Q: How does a binder grip a site where aromatic rings lie among acidic loops? It has to cover greasy surfaces while leaving charges and backbone groups with water or a polar partner. The target here is a MutT/NUDIX family protein from Planococcaceae, and the binder is a nanobody.

Target sequence: MEMSNWKGAAGVCINEKNEVLLVLQGVPGEEKKWTVPAGGIEGAETVEQCCTREFFEETGLSVRVIEKLSTRAGEYEDSKVSFEVVYFKVEVTGGEIVLHREDEWIADVAWKPIAEIRELEMTYPDDAELIESLAVQ

Starting nanobody: EVQLVESGGGLVQAGGSLRLFCAASGFTLSNPIVAWLRQAPGKRREWVALINSEDRTYYADSVKDRFTISRDNAKNTVSLQMNSLKPEDTAIYFCARVFLGIPSLWGQGTQVTVSS

A: All the structures and binding outcomes that follow are computed by a model, and none is measured. Numbering runs sequentially along each chain, without an antibody scheme. Each round makes replacements in the current lead, the best design so far, and is compared with it.

Q: What comes of Arg97→Lys and Phe99→Ser, both in the nanobody's CDR3?

A: Predicted affinity decreases, so the starting design stays. In it, Phe99 lies against the target's Trp6, Tyr76 and Phe83, while Arg97 only grazes target Val81. The variant cannot be placed reliably, so its contacts are unknown. A small, polar serine plausibly fails to replace a ring among rings, but this round cannot separate the two changes.

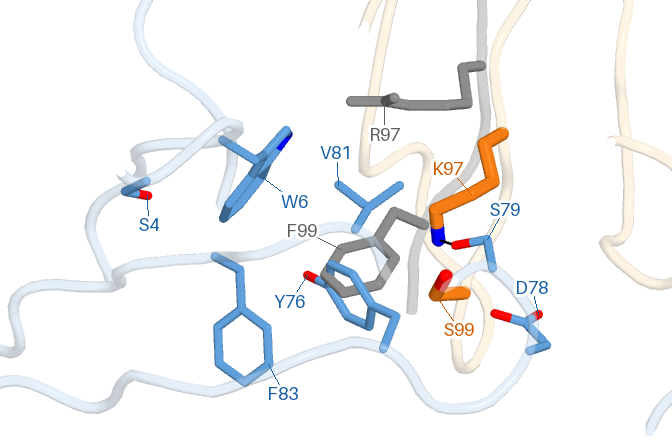
Arg97→Lys and Phe99→Ser, with old side chains gray, new ones orange, and target residues including Trp6, Tyr76, Val81 and Phe83 blue. Throughout, dashed lines are the polar contacts of just the one model drawn; only those that persist from model to model count as bonds in the text.

Q: And Phe99→Val with Ile102→Val, in the same loop?

A: The score is about level, and neither is kept. Val99 retains only target Tyr76, and Val102 keeps target Trp6 but loses Gly39. Elsewhere, binder Arg97 gains a hydrogen bond to the target's Ser79 backbone and binder Leu100 meets target Tyr76, which may offset the smaller side chains.

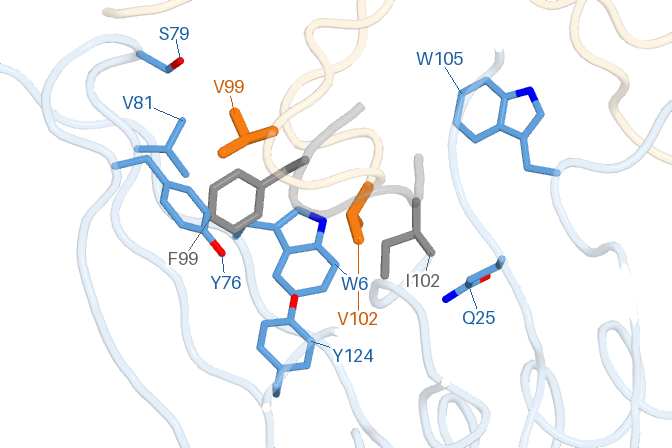
Phe99→Val and Ile102→Val with target residues including Trp6, Tyr76 and Ser79.

Q: What about Phe27→Trp and Ile33→Thr in CDR1?

A: Predicted affinity hardly moves, leaving the current lead in place. Neither ring at binder position 27 has a lasting contact. Ile33 skims target Val27 and Glu30, and threonine skims only Glu30, so both positions appear peripheral here. A new salt bridge from binder Arg44 to target Glu102 brings no evident net gain.

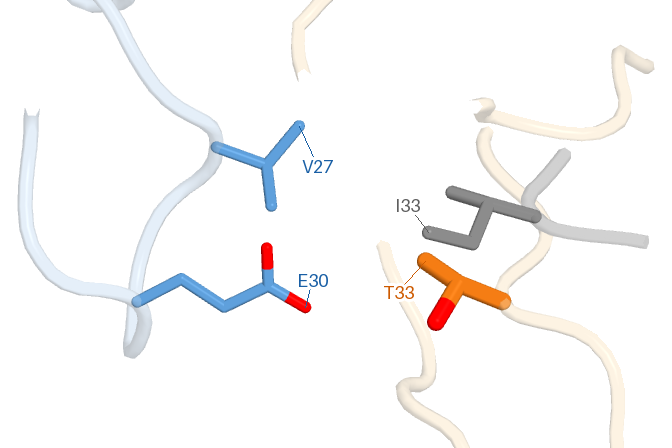
Ile33→Thr with target Val27 and Glu30.

Q: How does Arg97→Lys fare alongside Gly101→Ser in CDR3?

A: The pair is expected to make little difference and is dropped. Lys97 rests on target Ser79 and hydrogen-bonds to its backbone, where arginine only brushes Val81. Ser101, like glycine, stays at the fringe of target Val27 and Trp105. The binder's Glu1 and Val2 also gain backbone hydrogen bonds to target Glu2. Since lysine is tolerated here, Ser99 becomes the likelier cause of the first round's loss.

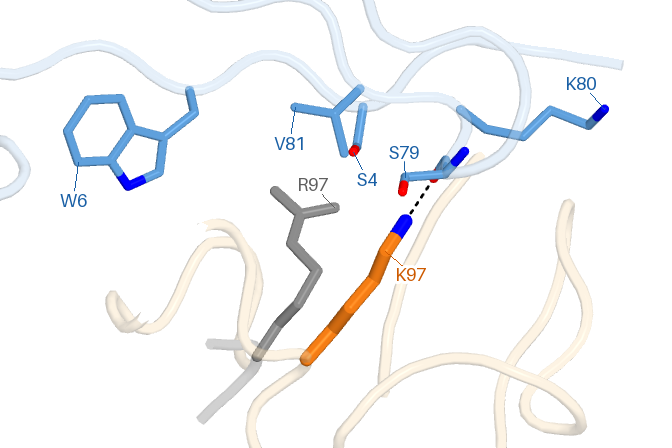
Arg97→Lys with target residues including Ser79, Lys80 and Val81.

Q: What does Ala35→Val do by itself, at the end of CDR1?

A: It roughly ties with the current lead, so alanine stays. Both side chains touch target Trp105. There seems to be room for valine's extra methyl groups, but they reach no new partner.

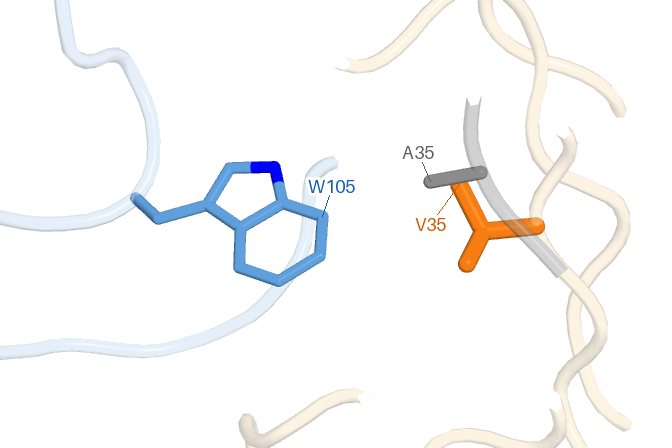
Ala35→Val with target Trp105.

Q: Suppose Tyr58→Trp in CDR2 comes with Ser104→Thr in CDR3?

A: That design is inferior by the score and is set aside. Tyr58 covers target Pro28 and Gly29, whereas tryptophan covers Pro28 and Glu104. Binder Ser104 lies against target Trp6 and hydrogen-bonds to it through its own backbone; threonine gives up both for target Val81. Despite some gains elsewhere, binder Ala35 also loses target Trp105, and binder Leu100 loses target Tyr124. The added bulk may shift how the nanobody sits.

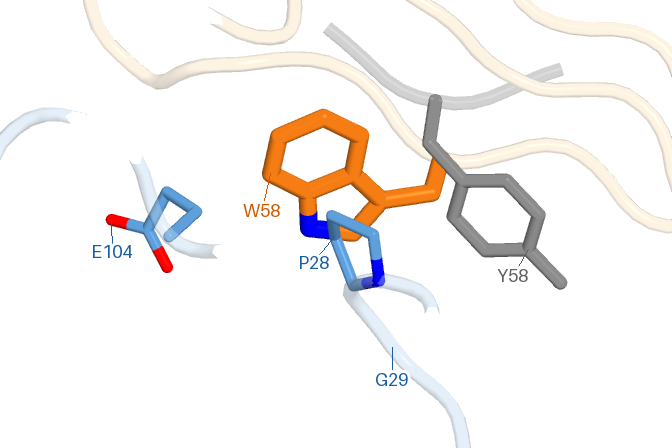
Tyr58→Trp with target Pro28, Gly29 and Glu104.

Q: And Tyr58→Arg with Ser104→Asn, at the same positions?

A: These are expected to hurt and are not retained. No dependable bound arrangement emerges to show what becomes of the contacts with target Pro28, Gly29 and Trp6. Aromatic faces pack well on proline, so a flexible, charged arginine may be a poor substitute, though asparagine could also contribute.

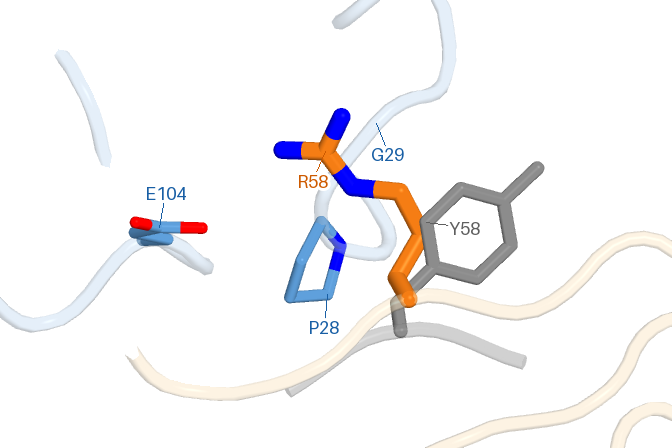
Tyr58→Arg with target Pro28, Gly29 and Glu104.

Q: What follows from Leu50→Thr in CDR2 and Arg97→Pro in CDR3?

A: Predicted affinity is essentially unchanged, and the current lead stands. Leu50 spans target Val27 and Trp105, but the shorter threonine reaches only Val27. Proline loses arginine's faint touch on target Val81. New contacts may compensate, including binder Phe27 against target Val81 and a hydrogen bond from binder Thr28 to the target's Asp78 backbone.

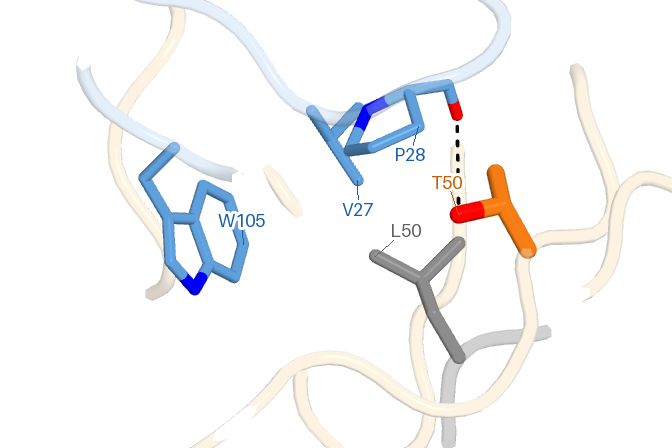
Leu50→Thr with target Val27, Pro28 and Trp105.

Q: How about Ile102→His and Ser104→Ile in CDR3?

A: Predicted affinity increases, and this becomes the current lead. Ile102 sits against target Trp6 and Gly39, while histidine only skirts Gln25, Ala38 and Glu58. Binder position 104 loses its backbone hydrogen bond, but isoleucine now contacts target Tyr76 as well as Trp6. A hydrocarbon side chain covering those rings is a plausible source of the gain, although neither replacement appears alone.

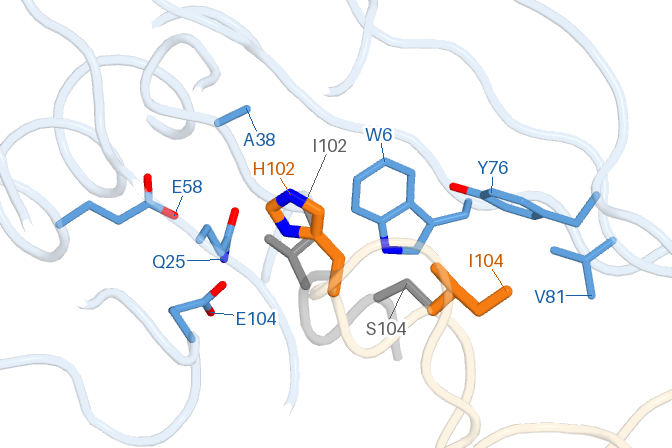
Ile102→His and Ser104→Ile with target residues including Trp6, Gln25, Ala38, Glu58 and Tyr76.

Q: On that background, what do Gly26→Tyr in CDR1 and Tyr58→Asp in CDR2 do?

A: They are expected to hurt badly and are discarded. The model finds no trustworthy placement for the variant. Aspartate removes the ring that covers target Pro28 and Gly29 and brings negative charge toward an acidic surface. Tyrosine may also crowd a spot where binder Gly26 just reaches target Lys80. Either could contribute.

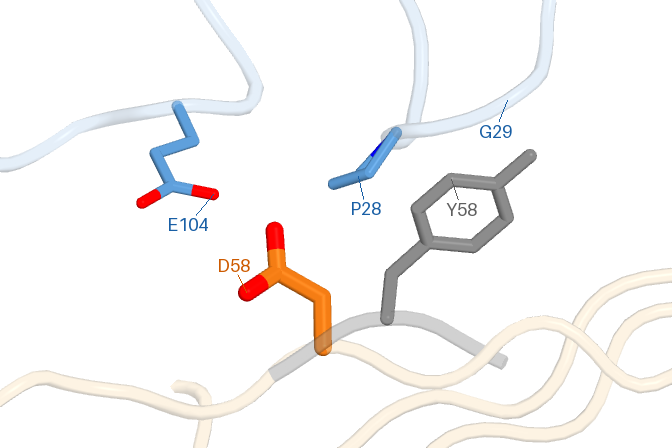
Tyr58→Asp with target Pro28, Gly29 and Glu104.

Q: What happens with Val98→Ile alone, in CDR3?

A: The two designs are comparable by the score, so valine remains. Either residue leans on target Trp105. As at binder position 35, a little more hydrocarbon beside this ring seems to add nothing.

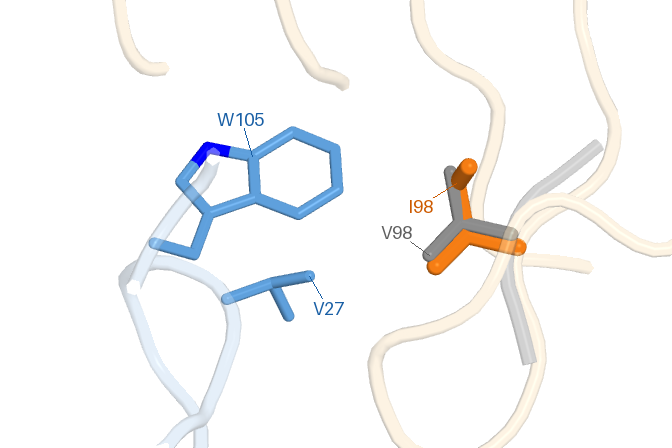
Val98→Ile with target Val27 and Trp105.

Q: And Leu50→Arg with Tyr58→Val, both in CDR2?

A: Predicted affinity decreases sharply, and neither carries forward. In the current lead, Leu50 and Tyr58 cover a largely nonpolar patch formed by target Val27, Pro28, Gly29 and Trp105. The variant's position is too uncertain to read contacts from. Burying arginine's charge there would probably be costly, and valine lacks tyrosine's broad face.

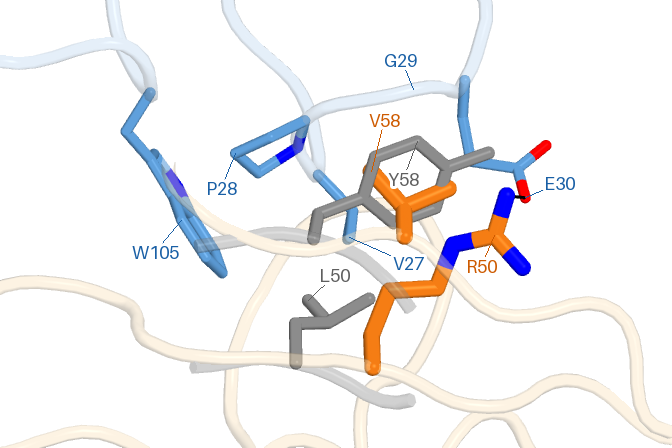
Leu50→Arg and Tyr58→Val with target residues including Val27, Pro28, Gly29 and Trp105.

Q: What is the effect of Pro32→Glu in CDR1?

A: It is superior by the score and joins the current lead. Neither residue has a persistent contact with the target, so direct contacts do not explain this. Elsewhere, binder Val2 meets target Glu2, binder Phe99 meets target Val81, and binder Arg97 hydrogen-bonds to the target's Ser79 backbone. The binder's Leu100 and Ile104 lose target Thr123 and Tyr76, respectively. Removing a rigid proline may let the loops settle differently.

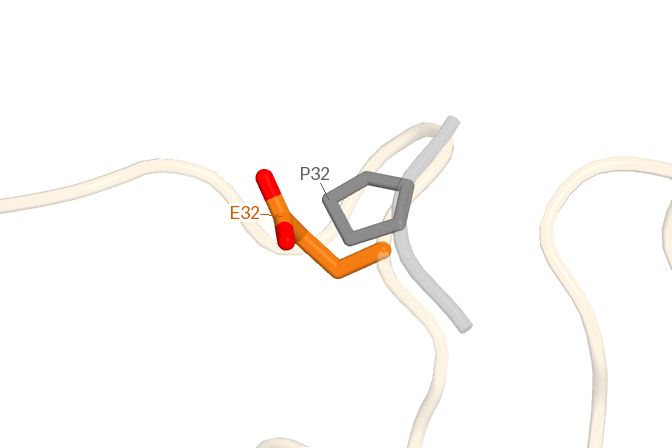
Pro32→Glu, with no target residue near enough to be drawn.

Q: Where do Leu100→Phe and Ile104→Asp in CDR3 leave things?

A: The variant is inferior by the score, so both are dropped. Phe100 touches target Tyr76 just as leucine does. Asp104 keeps target Trp6 but loses Val81, and the binder's Val2 and Ala35 lose their packing against target Glu2 and Trp105. The likelier culprit is aspartate, whose charge is poorly suited to a nonpolar surface, though it is not isolated here.

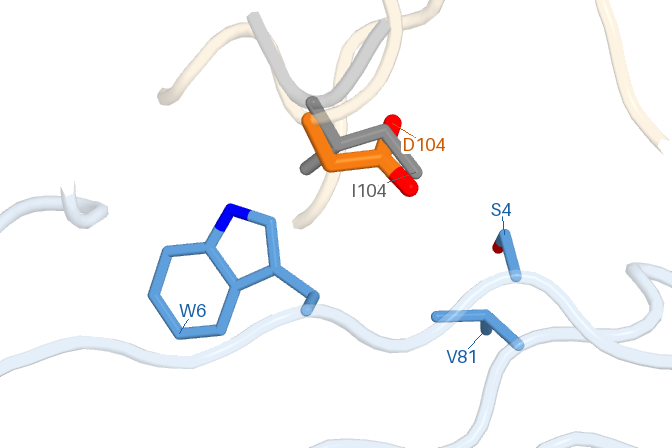
Ile104→Asp with target Ser4, Trp6 and Val81.

Q: What about Gly101→Ser, now with Pro103→Val in the same loop?

A: Together they are expected to help, and both enter the current lead. Where glycine makes only glancing contacts, Ser101 rests on target Gly26 and hydrogen-bonds to the target's Val27 backbone. Val103 preserves proline's contact with target Trp105 and adds a backbone hydrogen bond to target Trp6. Binder Gly26 also pairs backbone to backbone with target Glu2. Replacing proline frees an amide and relaxes the chain, which may help position the serine. Ser101 brings no net gain in its earlier pairing, so any benefit may depend on its neighbours.

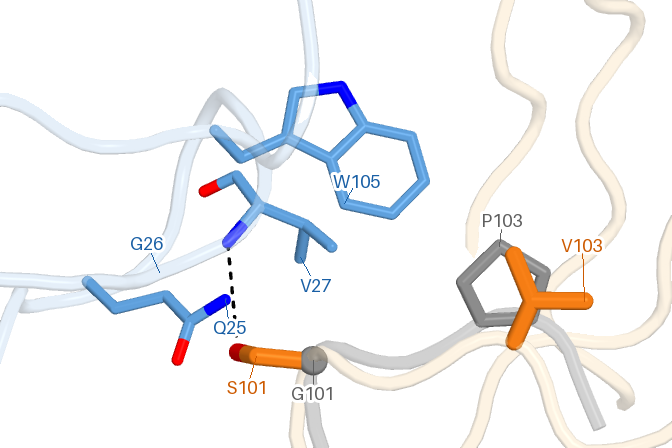
Gly101→Ser and Pro103→Val with target Gln25, Gly26, Val27 and Trp105.

Q: How do Phe99→Ile and Leu100→Glu in CDR3 compare?

A: Predicted affinity holds about steady, and the pair is not adopted. Phe99 reaches target Tyr76, Ser79 and Val81, but isoleucine reaches only Tyr76. Leu100 simply touches target Tyr76, whereas glutamate lies against both Tyr76 and Tyr124 and hydrogen-bonds to them, as suits a carboxylate near tyrosine hydroxyls. Elsewhere, the binder gains packing on target Ser4 and Gln25 but loses contact with Met1 and hydrogen bonds to Glu2.

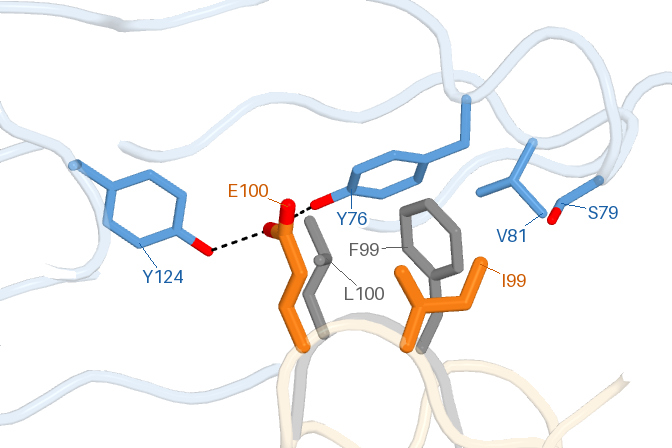
Phe99→Ile and Leu100→Glu with target Tyr76, Ser79, Val81 and Tyr124.

Q: And Phe99→Ile by itself?

A: Predicted affinity decreases, so phenylalanine stays. Isoleucine again keeps target Tyr76 while losing Ser79 and Val81, and the backbone bond between binder Gly26 and target Glu2 disappears. The ring's reach appears to matter. Comparison with the previous round suggests that Glu100 makes up for this loss, at least beside Ile99.

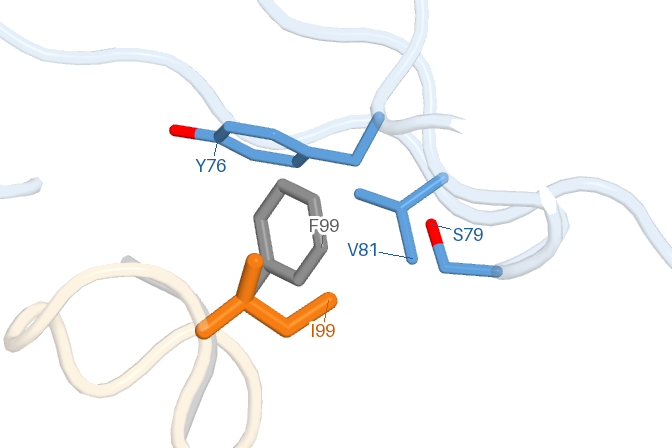
Phe99→Ile with target Tyr76, Ser79 and Val81.

Q: Which design is best overall?

A: It is the one carrying Pro32→Glu, Gly101→Ser, Ile102→His, Pro103→Val and Ser104→Ile. It is far superior to the start by the score, and its predicted interface is moderately confident.

Final nanobody: EVQLVESGGGLVQAGGSLRLFCAASGFTLSNEIVAWLRQAPGKRREWVALINSEDRTYYADSVKDRFTISRDNAKNTVSLQMNSLKPEDTAIYFCARVFLSHVILWGQGTQVTVSS

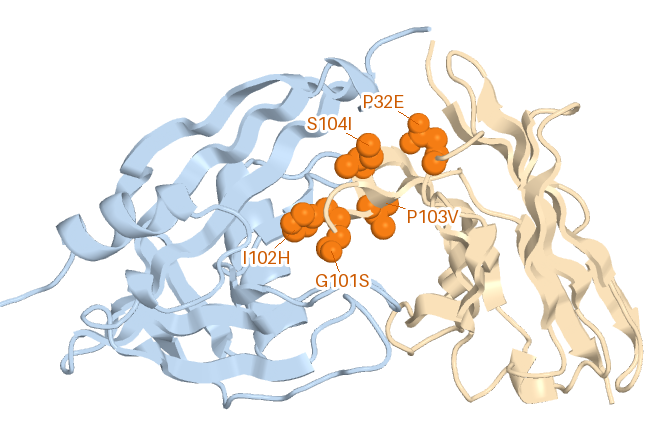
The whole final complex, with the target pale blue, the binder pale orange, and side chains that differ from the start as orange spheres.

Q: What does this target want from a binder?

A: The predictions favor a CDR3 that covers the target's aromatic residues. That means a ring at binder position 99 against target Tyr76 and Val81, a nonpolar Ile104 against target Trp6 and Val81, and compact Val98 and Val103 against target Trp105. Binder His102 ends up beside target Trp6 and Ala38. Position 100 accepts leucine or, alongside Ile99, a glutamate that bonds to the target's tyrosines.

They also favor hydrogen bonds around that core, from binder Ser101 and Arg97 to the backbones of target Val27 and Ser79, and glutamate over proline at binder position 32. Binder Trp47, Leu50 and Tyr58 cover the target's Val27 to Gly29 loop. Framework Arg44 and Arg45, which are never varied, form salt bridges with target Asp103 and Glu42.

The predictions argue against shrinking Phe99 without compensation, putting charge at binder positions 50 or 104, and replacing Tyr58. Every design lacking that tyrosine is inferior by the score, though the warnings for positions 50, 58 and 104 all rest on paired replacements.